Designing a nanobody against a Pseudomonas DUF2158 protein

The surface this nanobody covers on its target, a DUF2158 domain-containing protein from Pseudomonas, is mostly β-strand. One part is a glycine-rich turn flanked by hydrophobic side chains, and another is a strand bearing several charges.

Target sequence: MAEFLEGQVVRLKSGGPDMVIYDQGPIEVGGFVIGTTVKRGTLNHDIVLCEWMDGAKRVRDKFKKSVLVHLEQ

Starting nanobody: QVQLQESGGGLVAAGGSLRLSCAASGNTDDIDVTGWYRQAPGKERELVASINSNGDTGYADSVKGRFTISRDNAKNTVYLAMASLKPEDTAVYYCAAELLFSVSPSGPGAGDYKYWGQGTQVTVSS

This is the structural model for those sequences.
Amino acid sequence: MAEFLEGQVVRLKSGGPDMVIYDQGPIEVGGFVIGTTVKRGTLNHDIVLCEWMDGAKRVRDKFKKSVLVHLEQ
Amino acid sequence: QVQLQESGGGLVAAGGSLRLSCAASGNTDDIDVTGWYRQAPGKERELVASINSNGDTGYADSVKGRFTISRDNAKNTVYLAMASLKPEDTAVYYCAAELLFSVSPSGPGAGDYKYWGQGTQVTVSS
């Protein structure tokens, strides 16, 4: 089982930009707020938050660990 | 990617009932939260009901006790059962799905992993 830790550089197995793991998880999913109702999500251990550059913009998104590969550098 | 198709809208008398359907196709296992929104003419789109993958549900105060959101996992379909309808419920109703994760780093900012249907009109007459 590969570890995906904050600060590591990764890429999608399918290709794409180099990304840095910004939040190694676990990541809260399924939460929502509507009216006076607040539902806390549950922690997902298979997802990390990655950061990369899209042109000059820093962008972040959640990715499943199983679709990531480490860069060896 | 996920495609959503709403159905079940129409014209109904006040006090009546309708059931809306939101059929999902594509990568439906990636859906985290599905919601029903509505937009009346001249108003902002508002969230009226949500359901997550665990089956937790929530409702806007204006529809509590009258609307019920549910999901049929075998059909990949989320429903909105609307009862005791009022003229104020008249709107275009949209379903939206938020995904657990991105499948492409070129795609989403904060709103970009939310997918929308085309909408279905609900008109409640007095």
């Amino acid at each position: 089982m590969a570890e995906f830790l904050e600060g590591q550089v990764v890429r999608l197995k399918s290709g794409g930009p180099d990304m840095v793991i910004y939040d190694q998880g676990p990541i809260e999913v399924g939460g929502f707020v509507i009216g006076t109702t607040v539902k806390r999500g549950t922690l997902n251990h298979d997802i990390v938050l990655c950061e990369w550059m899209d042109g000059a913009k820093r962008v972040r998104d959640k990715f499943k660990k199983s679709v990531l590969v480490h860069l060896e550098q | 990617q996920v495609q959503l198709q709403e159905s079940g809208g129409g014209l109904v008398a006040a006090g009546g009932s309708l059931r809306l359907s939101c059929a999902a196709s594509g990568n439906t296992d990636d859906i985290d939260v599905t919601g029903w929104y509505r937009q009346a003419p001249g108003k902002e789109r508002e969230l009226v009901a949500s359901i997550n993958s665990n089956g937790d549900t929530g409702y806007a105060d204006s529809v509590k006790g009258r609307f019920t959101i549910s999901r049929d996992n075998a059909k990949n379909t989320v429903y909105l059962a609307m009862a005791s309808l009022k003229p104020e419920d008249t709107a275009v109703y949209y379903c939206a799905a938020e995904l657990l994760f991105s499948v492409s780093p070129s795609g989403p900012g904060a709103g970009d992993y939310k997918y929308w249907g085309q909408g279905t009109q609900v008109t409640v007459s007095s």

Numbering runs sequentially along each chain, without an antibody scheme. Every structure and every effect on binding here is computed, not measured.

At the start, binder D32, V33, S50, N52, D56 and L100 gather around target V29, G30 and F32. Binder L47 meets target I34, while binder F101 and P108 reach the target's D61–K64 strand. Each mutant is made from the incumbent, the best design so far, and all substitutions are in the binder.

1. V33S/S102A/P105G changes a valine resting on target G30, a serine grazing target D61 and K62, and a proline just reaching target W52. The mutant scores below the starting design. It cannot be placed reliably, so there are no contacts to explain why, though lost packing or a floppier CDR3 could contribute.

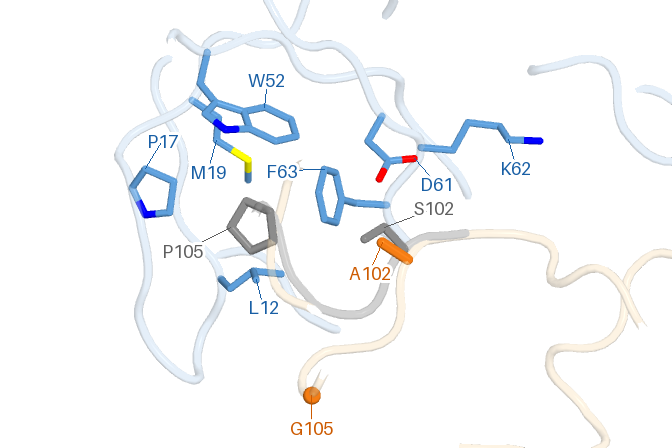
S102A and P105G near target W52, D61 and K62, with old side chains gray, new ones orange and target residues blue. Each close-up shows one of several predicted models, with close polar atoms joined by dashes; a bond that most other predictions lack is treated as absent in the text.

2. E98R/L100K replaces a glutamate with no stable partner and a leucine lying against target V29. The pair outperforms the start in silico and becomes the incumbent. Binder R98 hydrogen-bonds to the backbone of target G31, and binder K100 keeps the packing on target V29, although binder D32 loses it. The new hydrogen bond is a plausible source of the gain, with lysine's methylenes standing in for leucine.

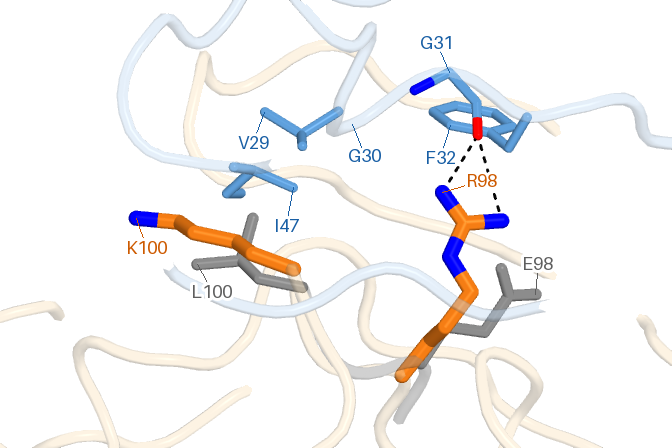
L100K and E98R beside target V29, G30 and G31.

3. N54L/R98Q/K100R alters those same contacts with target G31 and V29, plus an asparagine that brushes target T42. This is a poorer predicted binder. Binder L54 stays peripheral, Q98 has no lasting partner, and R100 leaves target V29. Binder S102 and K114 gain polar contacts with target D61, but these apparently cannot repay the losses at the turn.

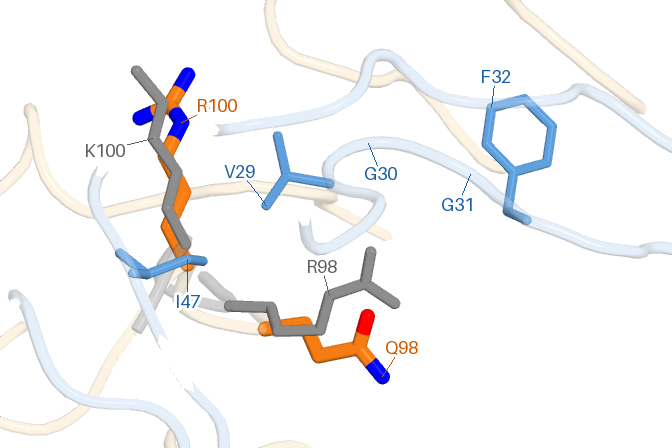
K100R and R98Q with target V29, G31 and I47.

4. In D56E/K100R/A110L, the outgoing aspartate lies against target F32 and K39, the lysine against target V29, and the alanine at the edge of target D61. The mutant is inferior by the score. Binder R100 holds target V29 this time, but binder E56 loses target F32 and binder L110 finds no steady contact. Losing the aromatic ring may be part of the cost.

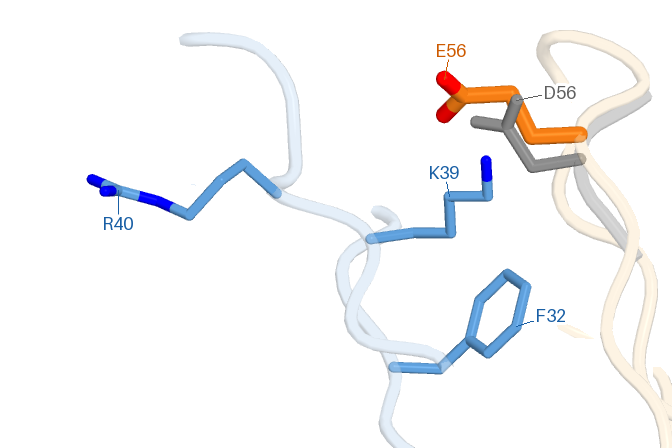
D56E beside target F32, K39 and R40.

5. D32S/S104I removes an aspartate that sits on target G30 and hydrogen-bonds to its backbone, along with a serine skimming target L12 and F63. The score is essentially unchanged, and the incumbent stays. Both new side chains make only glancing contact, while binder S102 gains a hydrogen bond to target D61. Either the aspartate's bond is dispensable or its loss is offset.

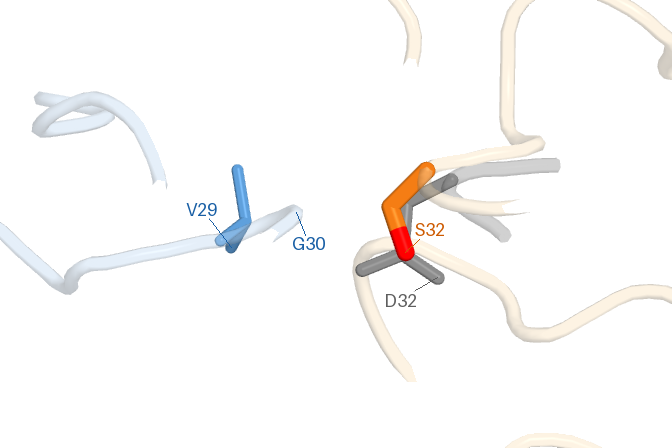
D32S next to target V29 and G30.

6. N52S/D56Q/K100L changes the asparagine bonded to the backbone of target G30, the aspartate on target F32 and K39, and the lysine on target V29. It underperforms in silico. Binder S52 and L100 preserve their packing, but the asparagine's hydrogen bond is gone. Binder Q56 trades target F32 for a bond to the backbone of target R40. Either loss could be responsible.

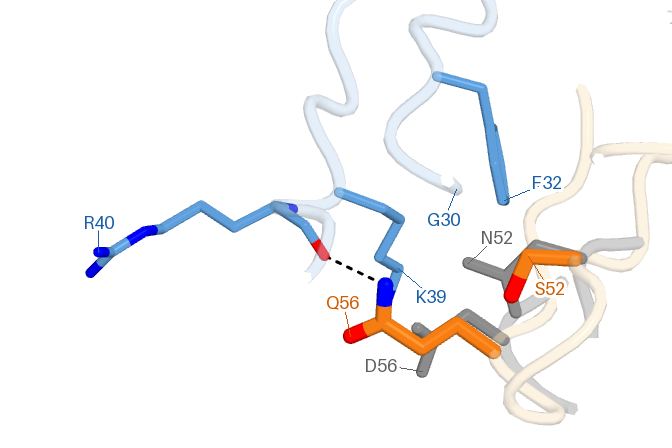
D56Q and N52S among target G30, F32, K39 and R40.

7. D56V/P105V/G109S replaces the same aspartate, a proline now nestled against target L12, P17, W52 and F63, and a glycine with no regular partner. The mutant is superior by the score, and all three substitutions carry forward. Binder V56 retains target F32 and K39, binder V105 keeps only target P17 and W52, and binder S109 grazes target D61. A compact nonpolar residue at 56 may suit the ring and the lysine's stem, though its effect is not isolated.

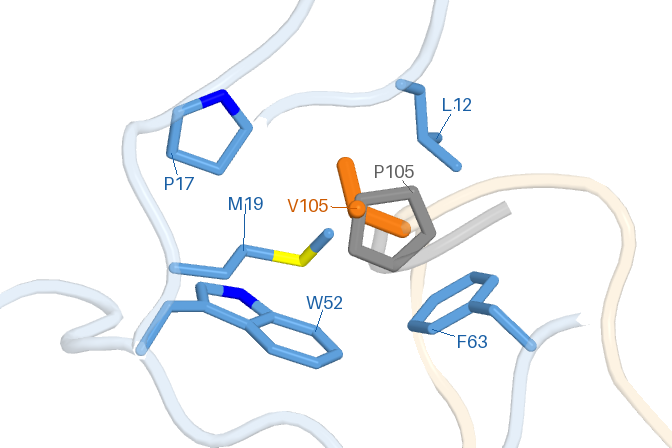
P105V against target L12, P17, W52 and F63.

8. T57W/V103E/V105P changes a threonine lightly touching target F32 and K39, a valine at the fringe of target L12, and the valine on target P17 and W52. The set is predicted to be advantageous and gives the new incumbent. Binder W57 and E103 remain marginal, but the restored proline regains target L12 and F63. Binder F101 also picks up target F63, binder S102 settles on target D61, and binder D30 forms a salt bridge with target K64. Proline may seat the whole CDR3 loop better, suggesting that the previous mutant advanced despite losing it.

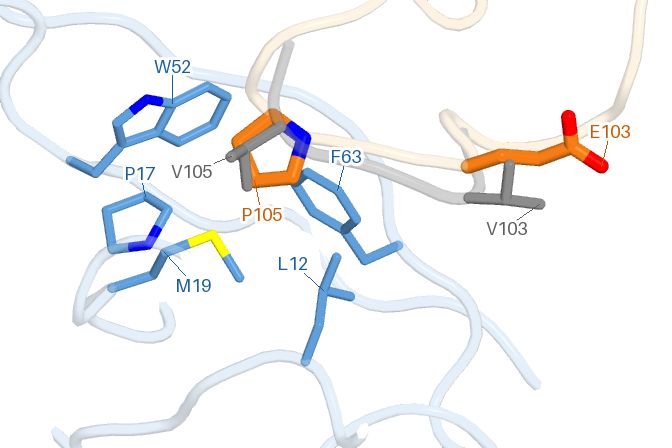
V105P and V103E near target L12, P17, W52 and F63.

9. D32L/Y59N/S109Y replaces an aspartate engaging target V29 and G30, a tyrosine brushing target I34, and a serine now hydrogen-bonded to target D61. The mutant scores far below the incumbent. Binder Y109 contacts a different stretch, target V38 to R40, and binder L32 packs without a hydrogen bond. The salt bridge to target K64 and some packing on target V29 and F32 disappear, so the tyrosine may be accommodated at the expense of the existing fit.

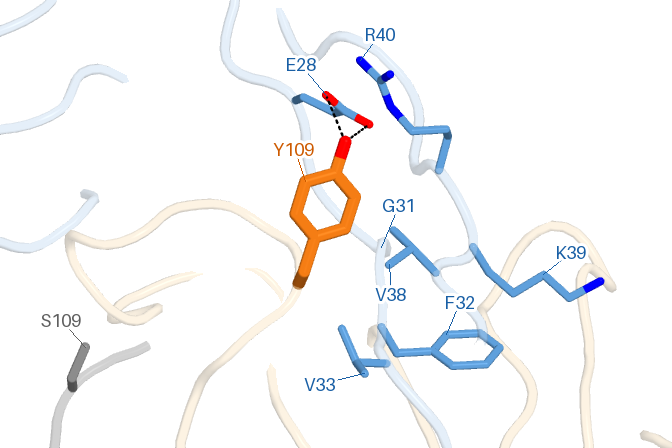
S109Y with target V38, K39 and R40, the old binder superposed on the new pose.

10. N54G/E103Q takes away an asparagine that now hydrogen-bonds to target T42 and neutralizes a glutamate scarcely touching target L12. The pair is predicted to be damaging. Binder G54 loses contact, while Q103 is as peripheral as its predecessor. The missing hydrogen bond is the simplest explanation, although charge could also matter.

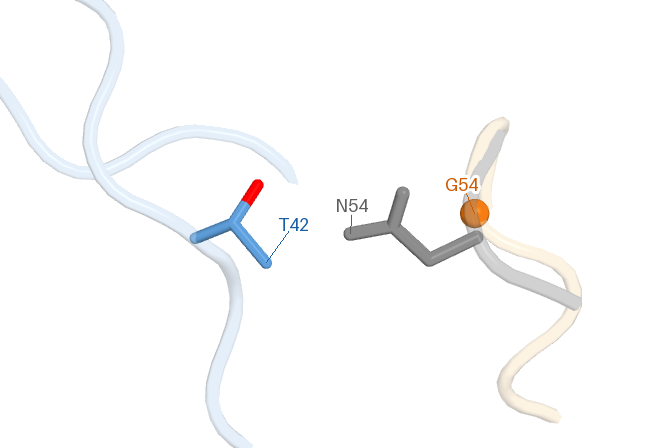
N54G opposite target T42.

11. S104T/A110V enlarges a serine at the margin of target L12 and F63, and an alanine that rests on target K62 and bonds through its backbone to target D61. The result is a poorer predicted binder. Binder T104 remains marginal, but V110 disengages. Binder S109 loses its bond to target D61, and although binder S102 gains one, the salt bridge to target K64 also goes. A branched side chain at 110 probably prevents the loop's close approach.

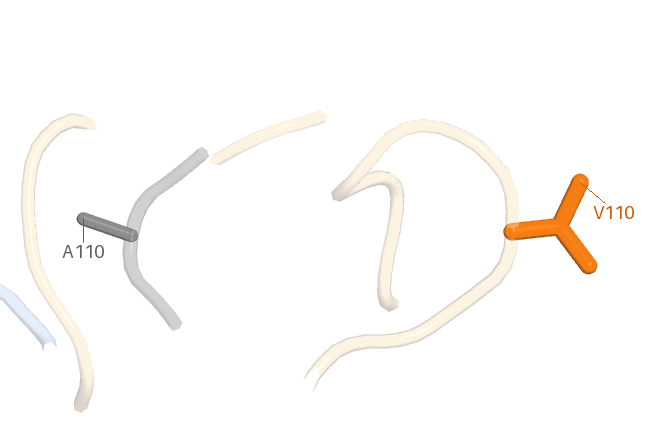
A110V with the old binder superposed on the new pose and no target residue near enough to draw.

12. D32E/G58Q/F101T changes the aspartate at target V29 and G30, a glycine skimming target F32 and I34, and a phenylalanine lodged among target I47, K62, F63 and K64. This mutant is far inferior by the score, and no dependable pose emerges. Threonine seems unlikely to replace the ring's broad packing, but the other substitutions may share the blame.

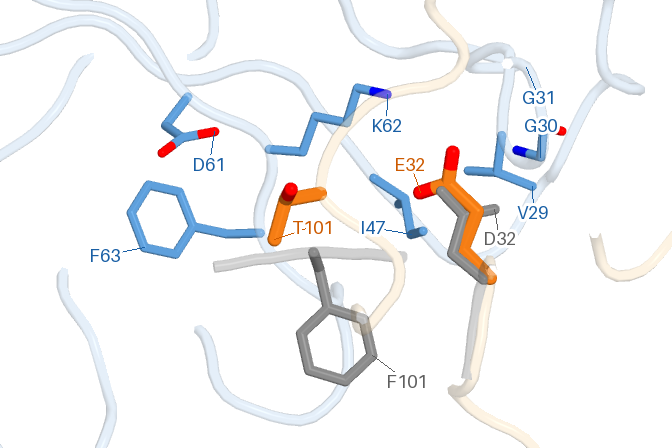
F101T and D32E near target V29, G30, I47 and F63, with the mutant overlaid on the incumbent's pose.

13. S50A/G58S removes the hydroxyl from a serine lying on target F32 and adds a side chain to the glycine near target F32 and I34. The pair is predicted to be tolerated, scoring about level, and is not carried forward. Binder A50 keeps its packing, which suggests the hydroxyl matters little. Binder S58 fits against target F32 and K39 without evident net benefit.

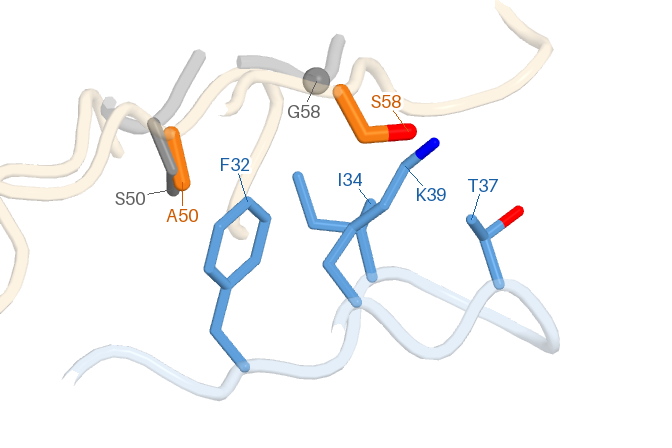
G58S and S50A beside target F32, I34 and K39.

14. G58Q/S109P alters that glycine again, together with the serine bonded to target D61. The mutant underperforms badly in silico. Binder Q58 only brushes target F32, binder P109 makes no hydrogen bond, and binder V33 comes off target G30. Proline removes a hydroxyl and restricts the backbone, while glutamine may be too long for its site; the two effects cannot be separated.

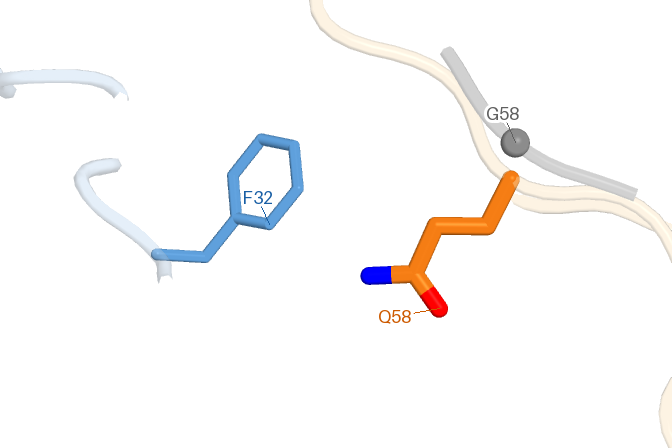
G58Q near target F32, with the old binder superposed on the new pose.

15. G58R/Y59F changes neighbours that both lightly touch target I34, the glycine also reaching target F32. It is a much poorer predicted binder, with no trustworthy placement. Since tyrosine to phenylalanine is conservative, the arginine is the likelier culprit. A size limit at 58 would fit the serine and both glutamine mutants as well.

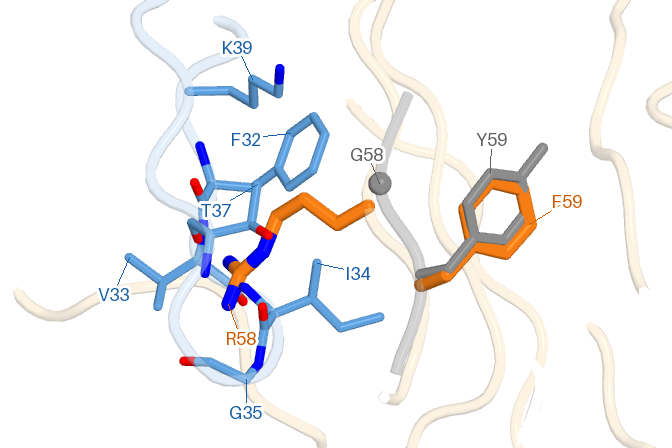
G58R and Y59F near target F32, I34 and K39, with the mutant overlaid on the incumbent's pose.

16. F101W/S102Y/S104V enlarges the phenylalanine on target I47 and K62–K64, the serine that lies on target D61 and F63 and pairs backbones with target K62, and the serine grazing target L12 and F63. The combination is predicted to be severely damaging. The backbone pairing survives, but binder W101 loses target K62 and the pose shifts. Binder R98 ends up near the like charge of target K62, and the salt bridge to target K64 breaks. The extra bulk probably displaces the nanobody.

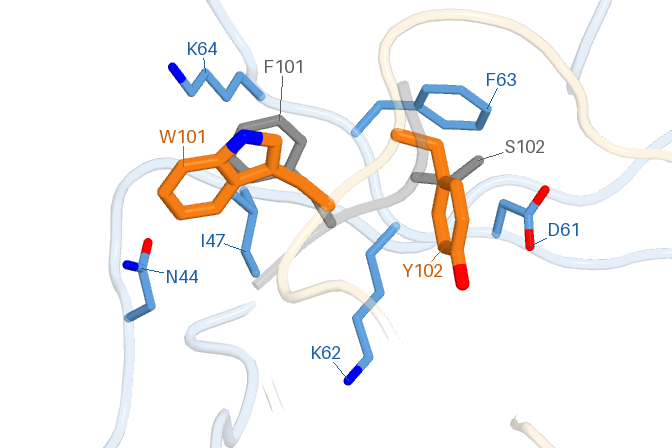
F101W and S102Y against target I47 and D61–K64.

17. R98H/F101I replaces the arginine bonded to target G31 and the phenylalanine spanning target I47 and K62–K64. The mutant scores well below the incumbent, by a large margin, and its pose is too uncertain to read. Histidine presumably lacks arginine's reach, and isoleucine, though hydrophobic, offers no flat ring.

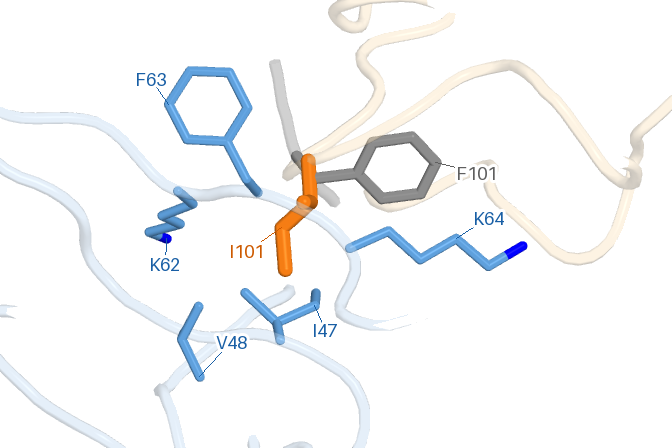
F101I among target I47, K62, F63 and K64, with the mutant overlaid on the incumbent's pose.

18. W57V/R98L/S102W changes a tryptophan at the edge of target F32 and K39, the arginine at target G31, and the serine along target D61–F63. It greatly underperforms in silico, again without a credible binding geometry. Leucine's side chain cannot donate arginine's hydrogen bond, and tryptophan at 102 may crowd the closely paired backbones.

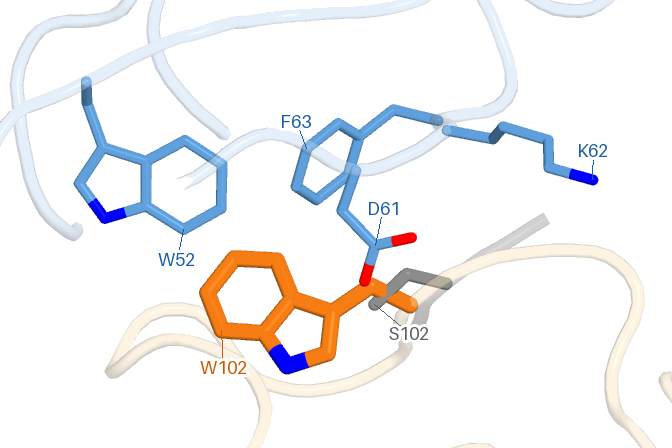
S102W beside target W52, D61, K62 and F63.

The best design overall is mutant 8, which differs from the start by D56V/T57W/E98R/L100K/V103E/G109S. It is a far better predicted binder than the starting nanobody, with moderate confidence in its modelled interface.

Final sequence: QVQLQESGGGLVAAGGSLRLSCAASGNTDDIDVTGWYRQAPGKERELVASINSNGVWGYADSVKGRFTISRDNAKNTVYLAMASLKPEDTAVYYCAARLKFSESPSGPSAGDYKYWGQGTQVTVSS

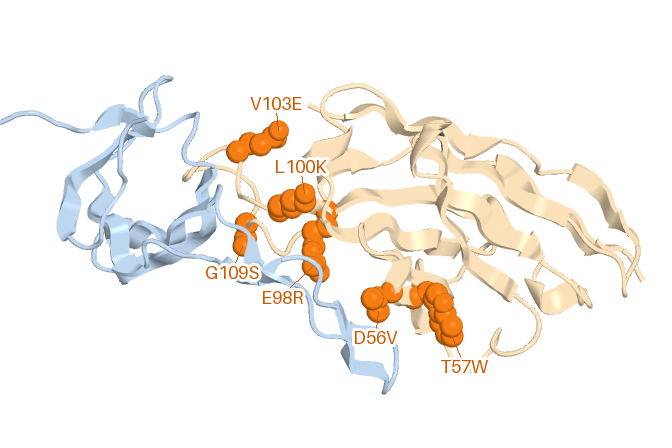
The final complex, with the target pale blue, the binder pale orange and side chains that differ from the start as orange spheres.

At the target's V29–F32 turn, the predictions favor hydrogen bonds to exposed backbone, surrounded by compact packing. Binder R98 and N52 supply bonds to target G31 and G30, binder K100 covers target V29, and binder V33 and V56 meet target F32. Nearby, binder N54 bonds to target T42. Binder positions 50 and 58 accept small residues, while W57 and E103 have no clear contact role.

Along the target's D61–K64 strand, the predictions favor a closely fitted CDR3: phenylalanine at 101, small residues at 102 and 110 whose backbones can approach, and serine at 109 to bond with target D61. Binder P105 covers the hydrophobic patch of target L12, P17, W52 and F63, and binder D30 complements target K64.

Because the substitutions come in groups, each individual preference is an inference. With that caution, the predictions argue against long side chains at binder 56 and 58, added bulk at 102, 109 and 110, and any of the tested replacements for R98 or F101.